# Fitting a minibinder to the helical surface of VapC

A surface that mixes small nonpolar side chains with long charged ones poses a chemical problem: a binder must cover the greasy patches without stranding the charges away from water. This site on VapC, the tRNA(fMet)-specific endonuclease of Asticcacaulis taihuensis, was such a surface.

Target sequence: MIYLLDTNLVSHIIRDDIPGLRQRLKQTAALHDIAVSAISAGELFYGLARRGHPKVMTQGIEAMLASVSILPWTEDTARQYGQLRATCETSGINLTLSDMMIAAQAVTAKAILVSRDRAFVHLKAHLQVEDWIG

Starting 86-residue minibinder: PEELIREIREVLAGRSVDGLEFPAALAFFKEARKMIARGASEEEFRALLERARETKALFDRNAGNEEAYDPLFELHMRMAEEFKRQ

Predicted complex (target, then binder):
Amino acid sequence: MIYLLDTNLVSHIIRDDIPGLRQRLKQTAALHDIAVSAISAGELFYGLARRGHPKVMTQGIEAMLASVSILPWTEDTARQYGQLRATCETSGINLTLSDMMIAAQAVTAKAILVSRDRAFVHLKAHLQVEDWIG
Amino acid sequence: PEELIREIREVLAGRSVDGLEFPAALAFFKEARKMIARGASEEEFRALLERARETKALFDRNAGNEEAYDPLFELHMRMAEEFKRQ
Repeated sequence: MIYLLDTNLVSHIIRDDIPGLRQRLKQTAALHDIAVSAISAGELFYGLARRGHPKVMTQGIEAMLASVSILPWTEDTARQYGQLRATCETSGINLTLSDMMIAAQAVTAKAILVSRDRAFVHLKAHLQVEDWIG
Repeated sequence: PEELIREIREVLAGRSVDGLEFPAALAFFKEARKMIARGASEEEFRALLERARETKALFDRNAGNEEAYDPLFELHMRMAEEFKRQ
């Protein structure tokens, strides 16, 4: 199984600011693939660039990303995104553009999306979502 | 092969430690799963296990040593890149 972490969850993992979260991820990684969207990686790299690449933050993000799968943006993902965005608009589901792109990657990869964002609950008909923070 | 995989998991699964031990554990688990998927030999698993033990010992010897962080970060990045080529 692939577990796809959203950007916010990756940030919490890197900061180690949620008790038990790293332990749960480590336990999951022993049995399953851990992935991060290329979109989330882009958001993390943007955060570094806008801050002038502070050493400790840069090293933390790079060490984490080097240790997981980064899911690429593909034509198949783009097709899923187009459909998902249209469905969200028709259904009144309010997600940011990047969240819709990350969800499309989870659908395409048949991954479990790990996110605290309650907006993803509206997509449970299309993909599995788990909240590891509560 | 199955017993060796379990031993790798035990060496790396024991503790959540700040700094580089955590991402290193993820890298070793990912490599172990890739080796399982490709049907790697018992010798390859033993080599991975020995490497995991050596890496953990190195991190343990340097726990709390801020001056060791940069060299250990570079070691982690080289190791992770090496695993991606396999």

All structures and outcomes here were computed, with each change judged from a predicted interface rather than measured. In each round, a script made substitutions in the incumbent, the best design so far. Substitutions always refer to the binder.

## Helix 4 and the opposite edge

Round 1 tried Y69P+D70L in helix 4. Binder Y69 had packed on target Q59, while D70 had hydrogen-bonded to that glutamine and formed a salt bridge with target K55. With the pair applied, predicted contact with the target weakened sharply. Proline made no steady contact and leucine only grazed those residues. Losing the charge pair may have hurt, as may putting proline in a helix.

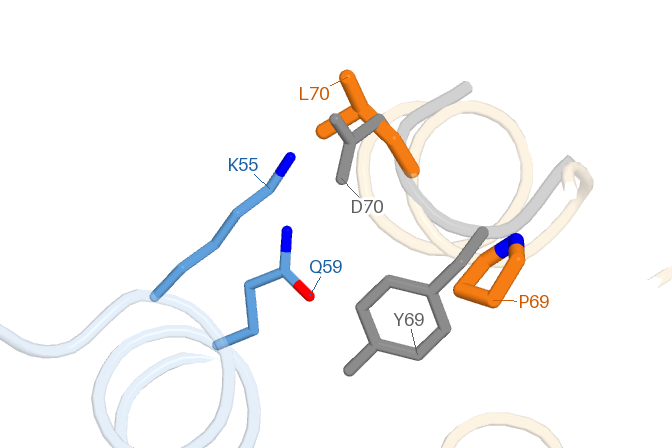
Y69P+D70L beside target K55 and Q59, with old side chains gray, new ones orange and target residues blue. Dashes in these pictures mark polar contacts in a single prediction; the text goes by what most predictions agree on, which may be fewer bonds.

Round 2 tried L12V+V17I+F22A+K30M. Binder F22 had packed against target I13, R22, L25 and K26. Binder L12 had made a backbone hydrogen bond to target K26, V17 had grazed target R22, and K30 had rested on target V68. The modelled complex seemed far more loosely bound. The pose shifted, and none of the new residues held a steady contact. Removing the broadly packed phenyl ring was a plausible cause, though it was not tested alone.

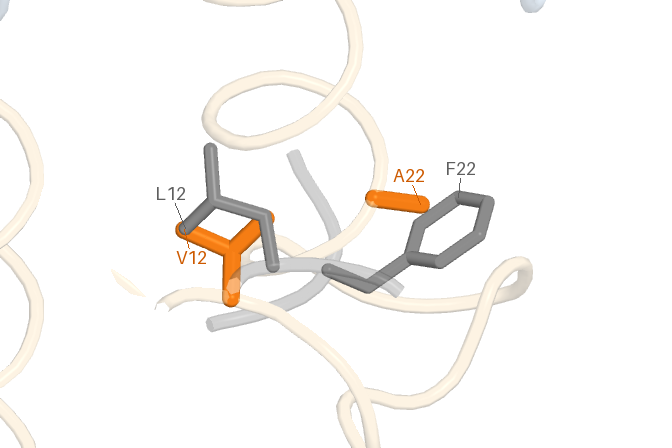
F22A and L12V, with the old binder laid onto the new pose.

Round 3 tried V17Y+D18N in the loop after helix 1, where both residues had only brushed target R22. Versus the incumbent, the variant was predicted to bind about equally well, and it was not kept. Neither replacement engaged the target steadily, so little seemed to have been at stake.

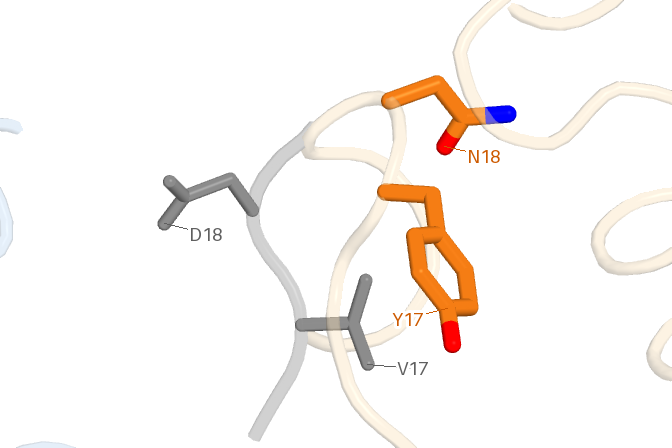
V17Y+D18N, with the old binder superimposed on the new pose.

Round 4 tried R9Q+F73V. Binder R9, in helix 1, had packed on target A30 and hydrogen-bonded to its backbone, while F73 had covered target Q59, E62 and A63. Predicted binding went down. Glutamine hardly reached target A30, and valine kept only target Q59. Both shorter side chains probably left surface uncovered, but their effects could not be separated.

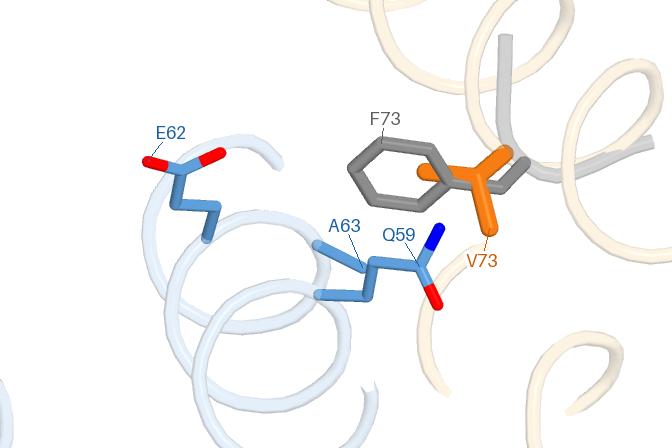
F73V beside target Q59, E62 and A63.

## The loop and the start of helix 2

Round 5 tried V17T+A27L. Binder V17 had skimmed target R22, and A27, in helix 2, had packed on target S67. With these engineered in, the binder was expected to be a tighter partner, and it became the incumbent. T17 packed on target D16 and R22 and made a backbone hydrogen bond to the arginine, while L27 stayed on target S67. Threonine, valine-shaped but polar, may have suited those charged neighbours, though leucine could also have contributed.

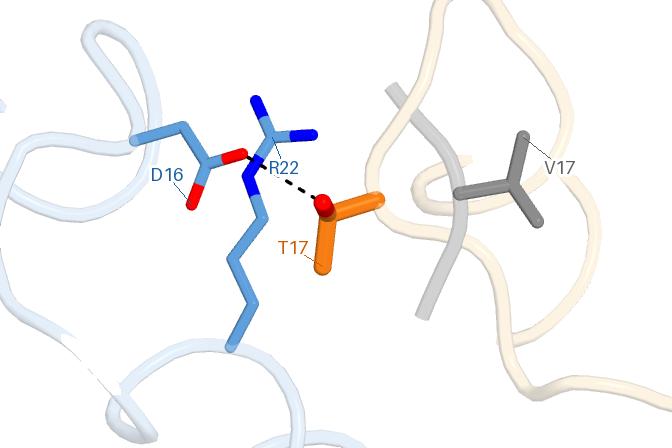
V17T beside target D16 and R22.

Round 6 tried S16T alone, at a loop serine that had lightly touched target Q23 and K26. Carrying it, the binder was predicted to bind far worse than the incumbent. T16 made no steady contact, the pose moved, and binder T17 lost its hold on target R22. Threonine adds only a methyl group, so the loop probably needed serine's small size or conformational freedom.

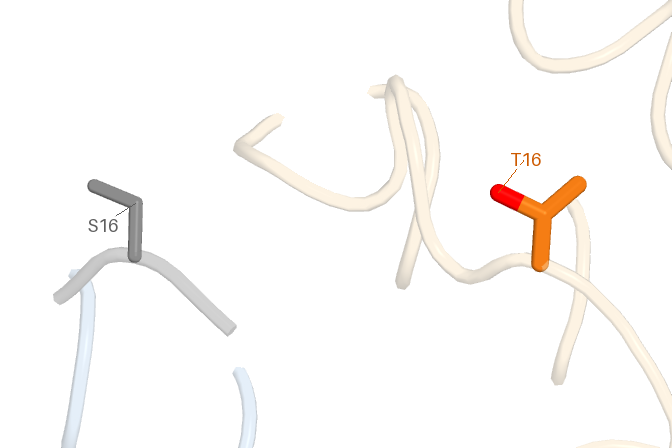
S16T, with the old binder laid onto the new pose.

Round 7 tried A13G+L20W+L27T+E31Q. Binder A13 and E31 had made no steady contact, L20 had grazed target A63, and L27 had packed on target S67. Once these were applied, modelled contact with the target strengthened, and all were carried forward. W20 spread over target Q59, G60 and A63, and T27 stayed on target S67, while Q31 remained unengaged. The backbone of G13 hydrogen-bonded to target Q23, and binder G14 and S16 gained bonds to target K26, although T17 let go of target R22. Glycine and alanine leave room for a flat ring to lie against a helix, making tryptophan an attractive explanation, though not an isolated one.

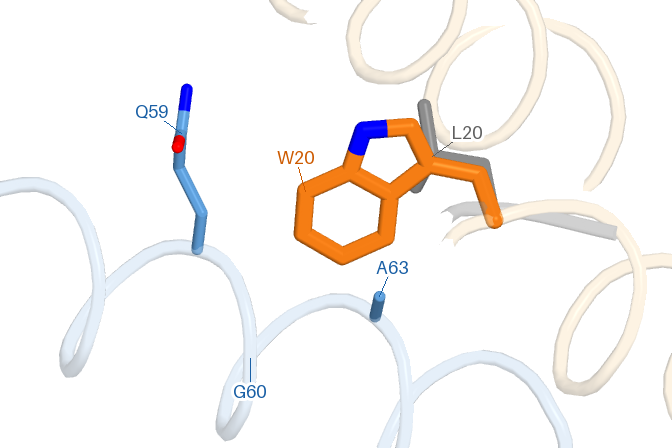
L20W beside target Q59, G60 and A63.

## Helix 2 and its neighbours

Round 8 tried R9Y+L26F+T27I+R33E. Binder R9 had packed on target A30, L26 on target K26, M64 and S67, and T27 on target S67. Binder R33 had touched target H32, hydrogen-bonded to the target L31 backbone and paired with target D33. In the prediction, the complex seemed much more loosely bound. Y9 and I27 kept their partners and F26 touched more of the target, but E33 lost its contacts. Placing an acid near target D33 was a likely cost, and the larger ring may have been a poorer fit despite its reach.

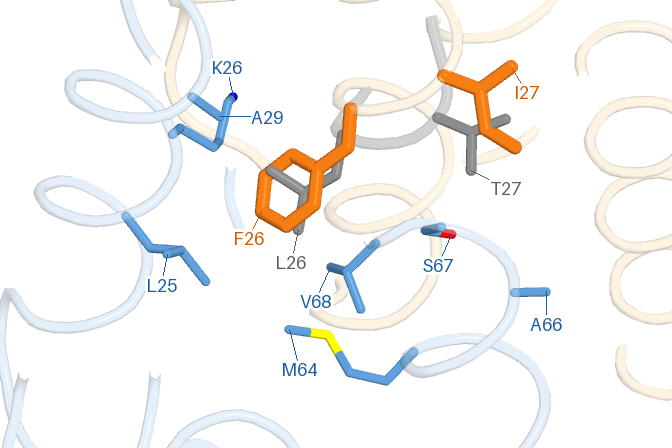
L26F and T27I among target L25, K26, A29, M64, S67 and V68.

Round 9 tried M77Q in helix 4, where methionine had packed on target E62, A63 and A66. Against the incumbent, predicted binding was about equal, so methionine stayed. Glutamine made only glancing contact with those residues, suggesting that this packing was dispensable, or was offset by binder T17 regaining target R22.

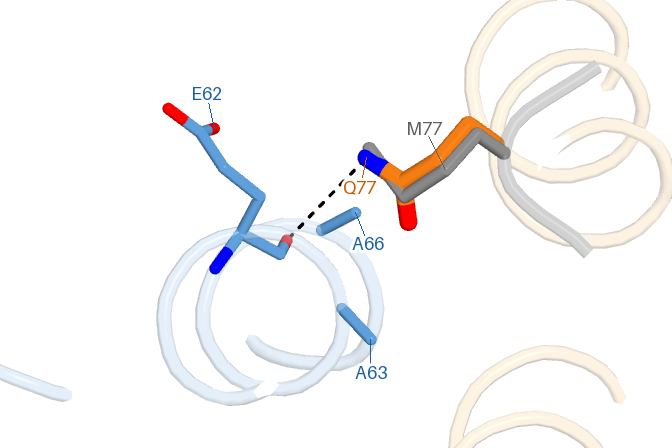
M77Q beside target E62, A63 and A66.

Round 10 tried G14E+L26Q+K30R+Y69L. Binder G14 had made a backbone bond to target K26, and L26 had packed on target K26, M64 and S67. Binder K30 had touched target S67 and V68 and bonded to the backbone at target A66 and V68, while Y69 had grazed target V56 and Q59. Computed binding fell steeply. E14 lost the backbone bond, Q26 left target M64 and K26 while reaching target I34, R30 held only target V68, and L69 disengaged. A polar amide in a greasy spot and a stiffer backbone at position 14 were both plausible costs.

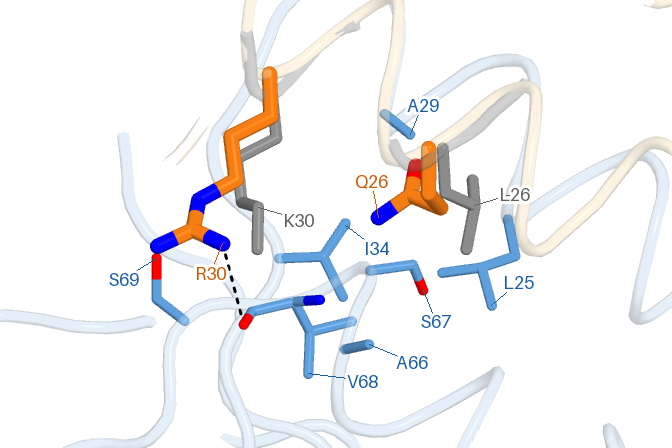
L26Q and K30R near target L25, A29, I34, S67 and V68.

Round 11 tried W20Y+T27N. Binder W20 had covered target Q59, G60 and A63, and T27 had rested on target S67. With these built in, the binder was expected to be a looser partner. N27 still touched target S67, but Y20 kept only target A63. This supported a role for tryptophan's broader ring, although asparagine, which favors helices poorly, may have shared the blame.

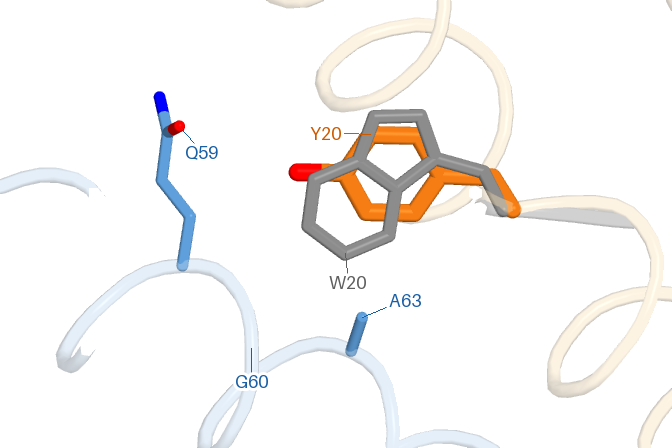
W20Y beside target Q59, G60 and A63.

Round 12 tried R9Y+T27L+F29N+L75S. Binder R9 had packed on target A30, T27 on target S67, and F29 on target A29 and A30, while L75 had no steady partner. Carrying these, the binder was predicted to bind much like the incumbent, which was retained. Each position kept its packing, and Y9 added a hydrogen bond to the target A30 backbone. These positions appeared tolerant, making R9Y an unlikely sole cause of the loss in round 8.

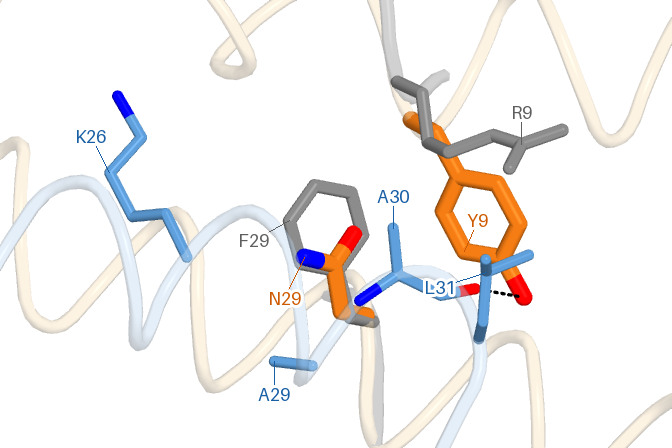
F29N and R9Y near target K26, A29, A30 and L31.

## The charged side chains

Round 13 tried Y69H+D70S. Binder Y69 had brushed target V56 and Q59, while D70 had paired with target K55 and bonded to target Q59. With both applied, predicted contact with the target persisted essentially unchanged, and neither was adopted. H69 grazed target Q59, and S70 hydrogen-bonded to both of the aspartate's partners. A neutral hydroxyl apparently sufficed, so round 1 probably reflected lost polarity or the proline rather than charge alone.

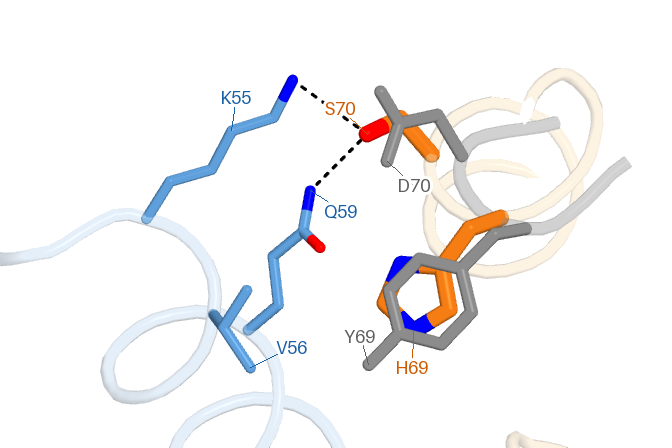
Y69H+D70S near target K55, V56 and Q59.

Round 14 tried K30D+R33M in helix 2. Binder K30 had engaged target A66, S67 and V68, and R33 had engaged target L31, H32 and D33. The modelled complex seemed far less tightly bound. D30 formed salt bridges with target R22 and K26, and M33 touched target G60, all well away from the original partners. The binder appeared to have settled differently once both positive side chains were gone, and the new salt bridges did not compensate.

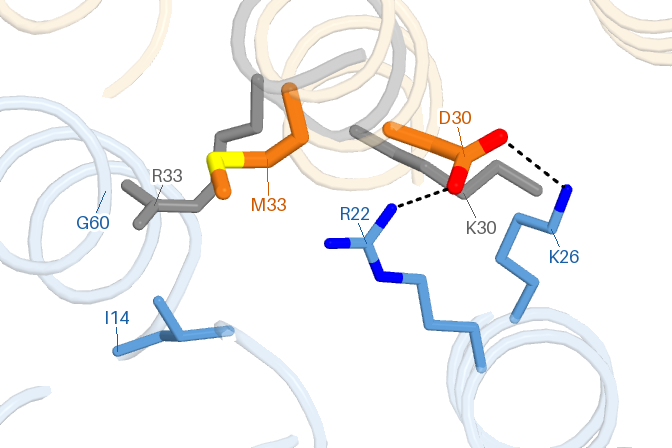
K30D+R33M near target I14, R22, K26 and G60, with the old binder laid onto the new pose.

## The surface around target K26

Round 15 tried R9V+L12T+L26F+F73Y. Binder R9 had packed on target A30, and L12 had made a backbone bond to target K26. Binder L26 had touched target K26, M64 and S67, and F73 had covered target Q59, E62 and A63. Versus the incumbent, the variant was predicted to bind far worse. V9 kept its contact and F26 again reached further, but Y73 lost target E62, and binder positions 12, 14 and 16 all lost their bonds to target K26. Either the bulkier F26 or the branched T12 might have unsettled that network.

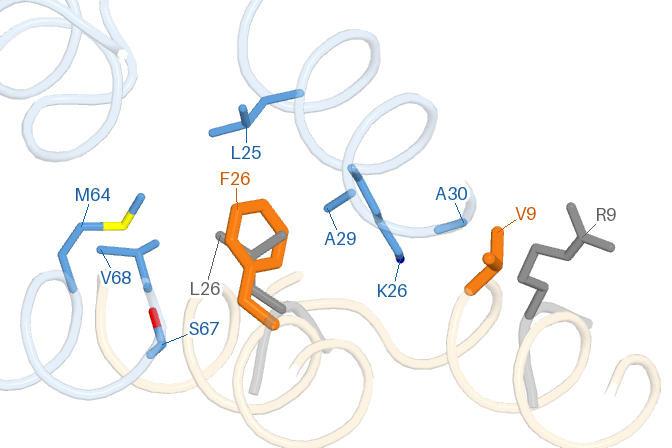
L26F and R9V near target L25, K26, A29, A30, M64 and S67.

Round 16 tried S16N+F22Y+L26N+F29Y. Binder S16 had hydrogen-bonded to target K26, and F22 had packed on target I13, R22, L25 and K26. Binder L26 had touched target K26, M64 and S67, and F29 had lain on target A29 and A30. Predicted binding dropped heavily. Y29 kept its partners, but N16 disengaged, Y22 traded target L25 and K26 for M64, and N26 touched only target A29. Added polarity in the hydrophobic centre was a likely cost, as was replacing the serine.

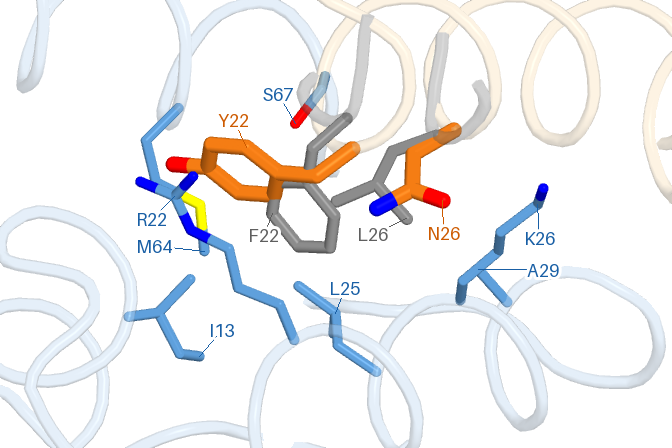
F22Y and L26N near target I13, R22, L25, K26, A29, M64 and S67.

Round 17 tried R15Y alone, at a loop arginine that had only skimmed target Q23 and K26. With tyrosine engineered in, the binder was expected to be a tighter partner, and it became the incumbent. Backbone bonds to target K26 now came from Y15 and G13 instead of binder L12 and G14, and T17 regained target R22. Since these bonds used the backbone, tyrosine may have helped by reshaping the loop, or by removing a positive charge near the target's lysine.

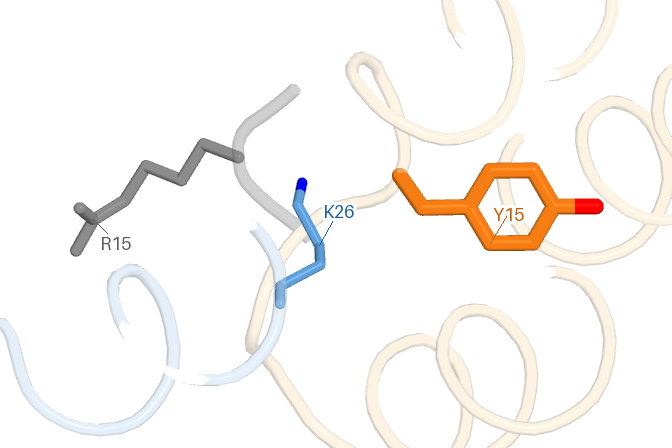
R15Y beside target K26, with the old binder laid onto the new pose.

Round 18 tried L26Y+F29I+F73L+M77Y. Binder L26 had packed on target L25, M64 and S67, and F29 on target K26, A29 and A30. In helix 4, F73 and M77 had together covered target Q59, E62, A63 and A66. Carrying these, the binder was predicted to bind far worse than the incumbent. It could not be placed reliably on the target, so no contacts could explain the loss, though repacking both helices at once may have spoiled the fit.

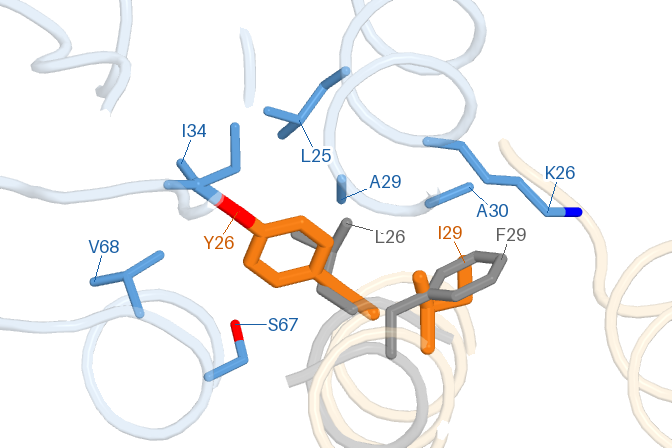
L26Y and F29I near target L25, K26, A29, A30, I34, S67 and V68.

## What the target wants from a binder

The best design came from round 17 and carried A13G+R15Y+V17T+L20W+A27T+E31Q. It had a confidently modelled interface and was predicted to bind far better than the start.

Final sequence: PEELIREIREVLGGYSTDGWEFPAALTFFKQARKMIARGASEEEFRALLERARETKALFDRNAGNEEAYDPLFELHMRMAEEFKRQ

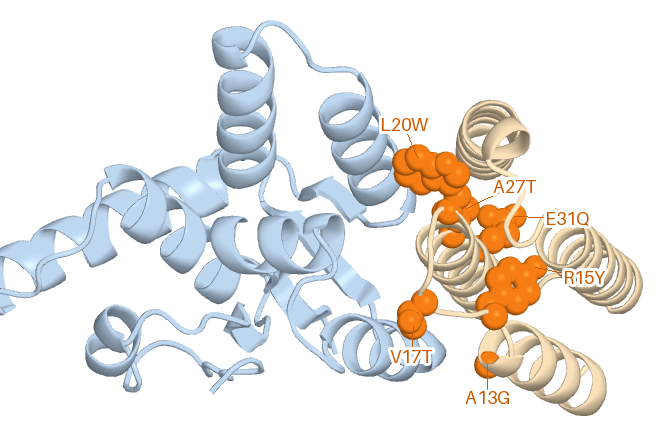
The final complex, with the target pale blue, the binder pale orange and side chains that differ from the start as orange spheres.

The predictions favored a hydrophobic centre, with binder F22 against target I13, R22 and L25, and binder L26 against target L25 and M64. Broad rings suited the helix bearing target Q59 and A63, which binder W20 and F73 covered. Every variant that replaced F22, L26 or F73 fared worse, though always alongside other substitutions.

Around that centre, the predictions favored long, positive side chains at binder positions 30 and 33, reaching the target V68 backbone and target D33, and a hydrogen-bonding residue at position 70 for target K55 and Q59. The loop did best offering its backbone to target K26 and R22, with G13, Y15, S16 and T17. Only the tyrosine and serine were supported by single substitutions. Binder positions 9, 27, 29 and 77 allowed some variety.

The changes to avoid, by these predictions, were enlarging binder S16, shrinking the rings at 20, 22 or 73, putting aromatic or polar residues at 26, and removing the positive charges at 30 and 33.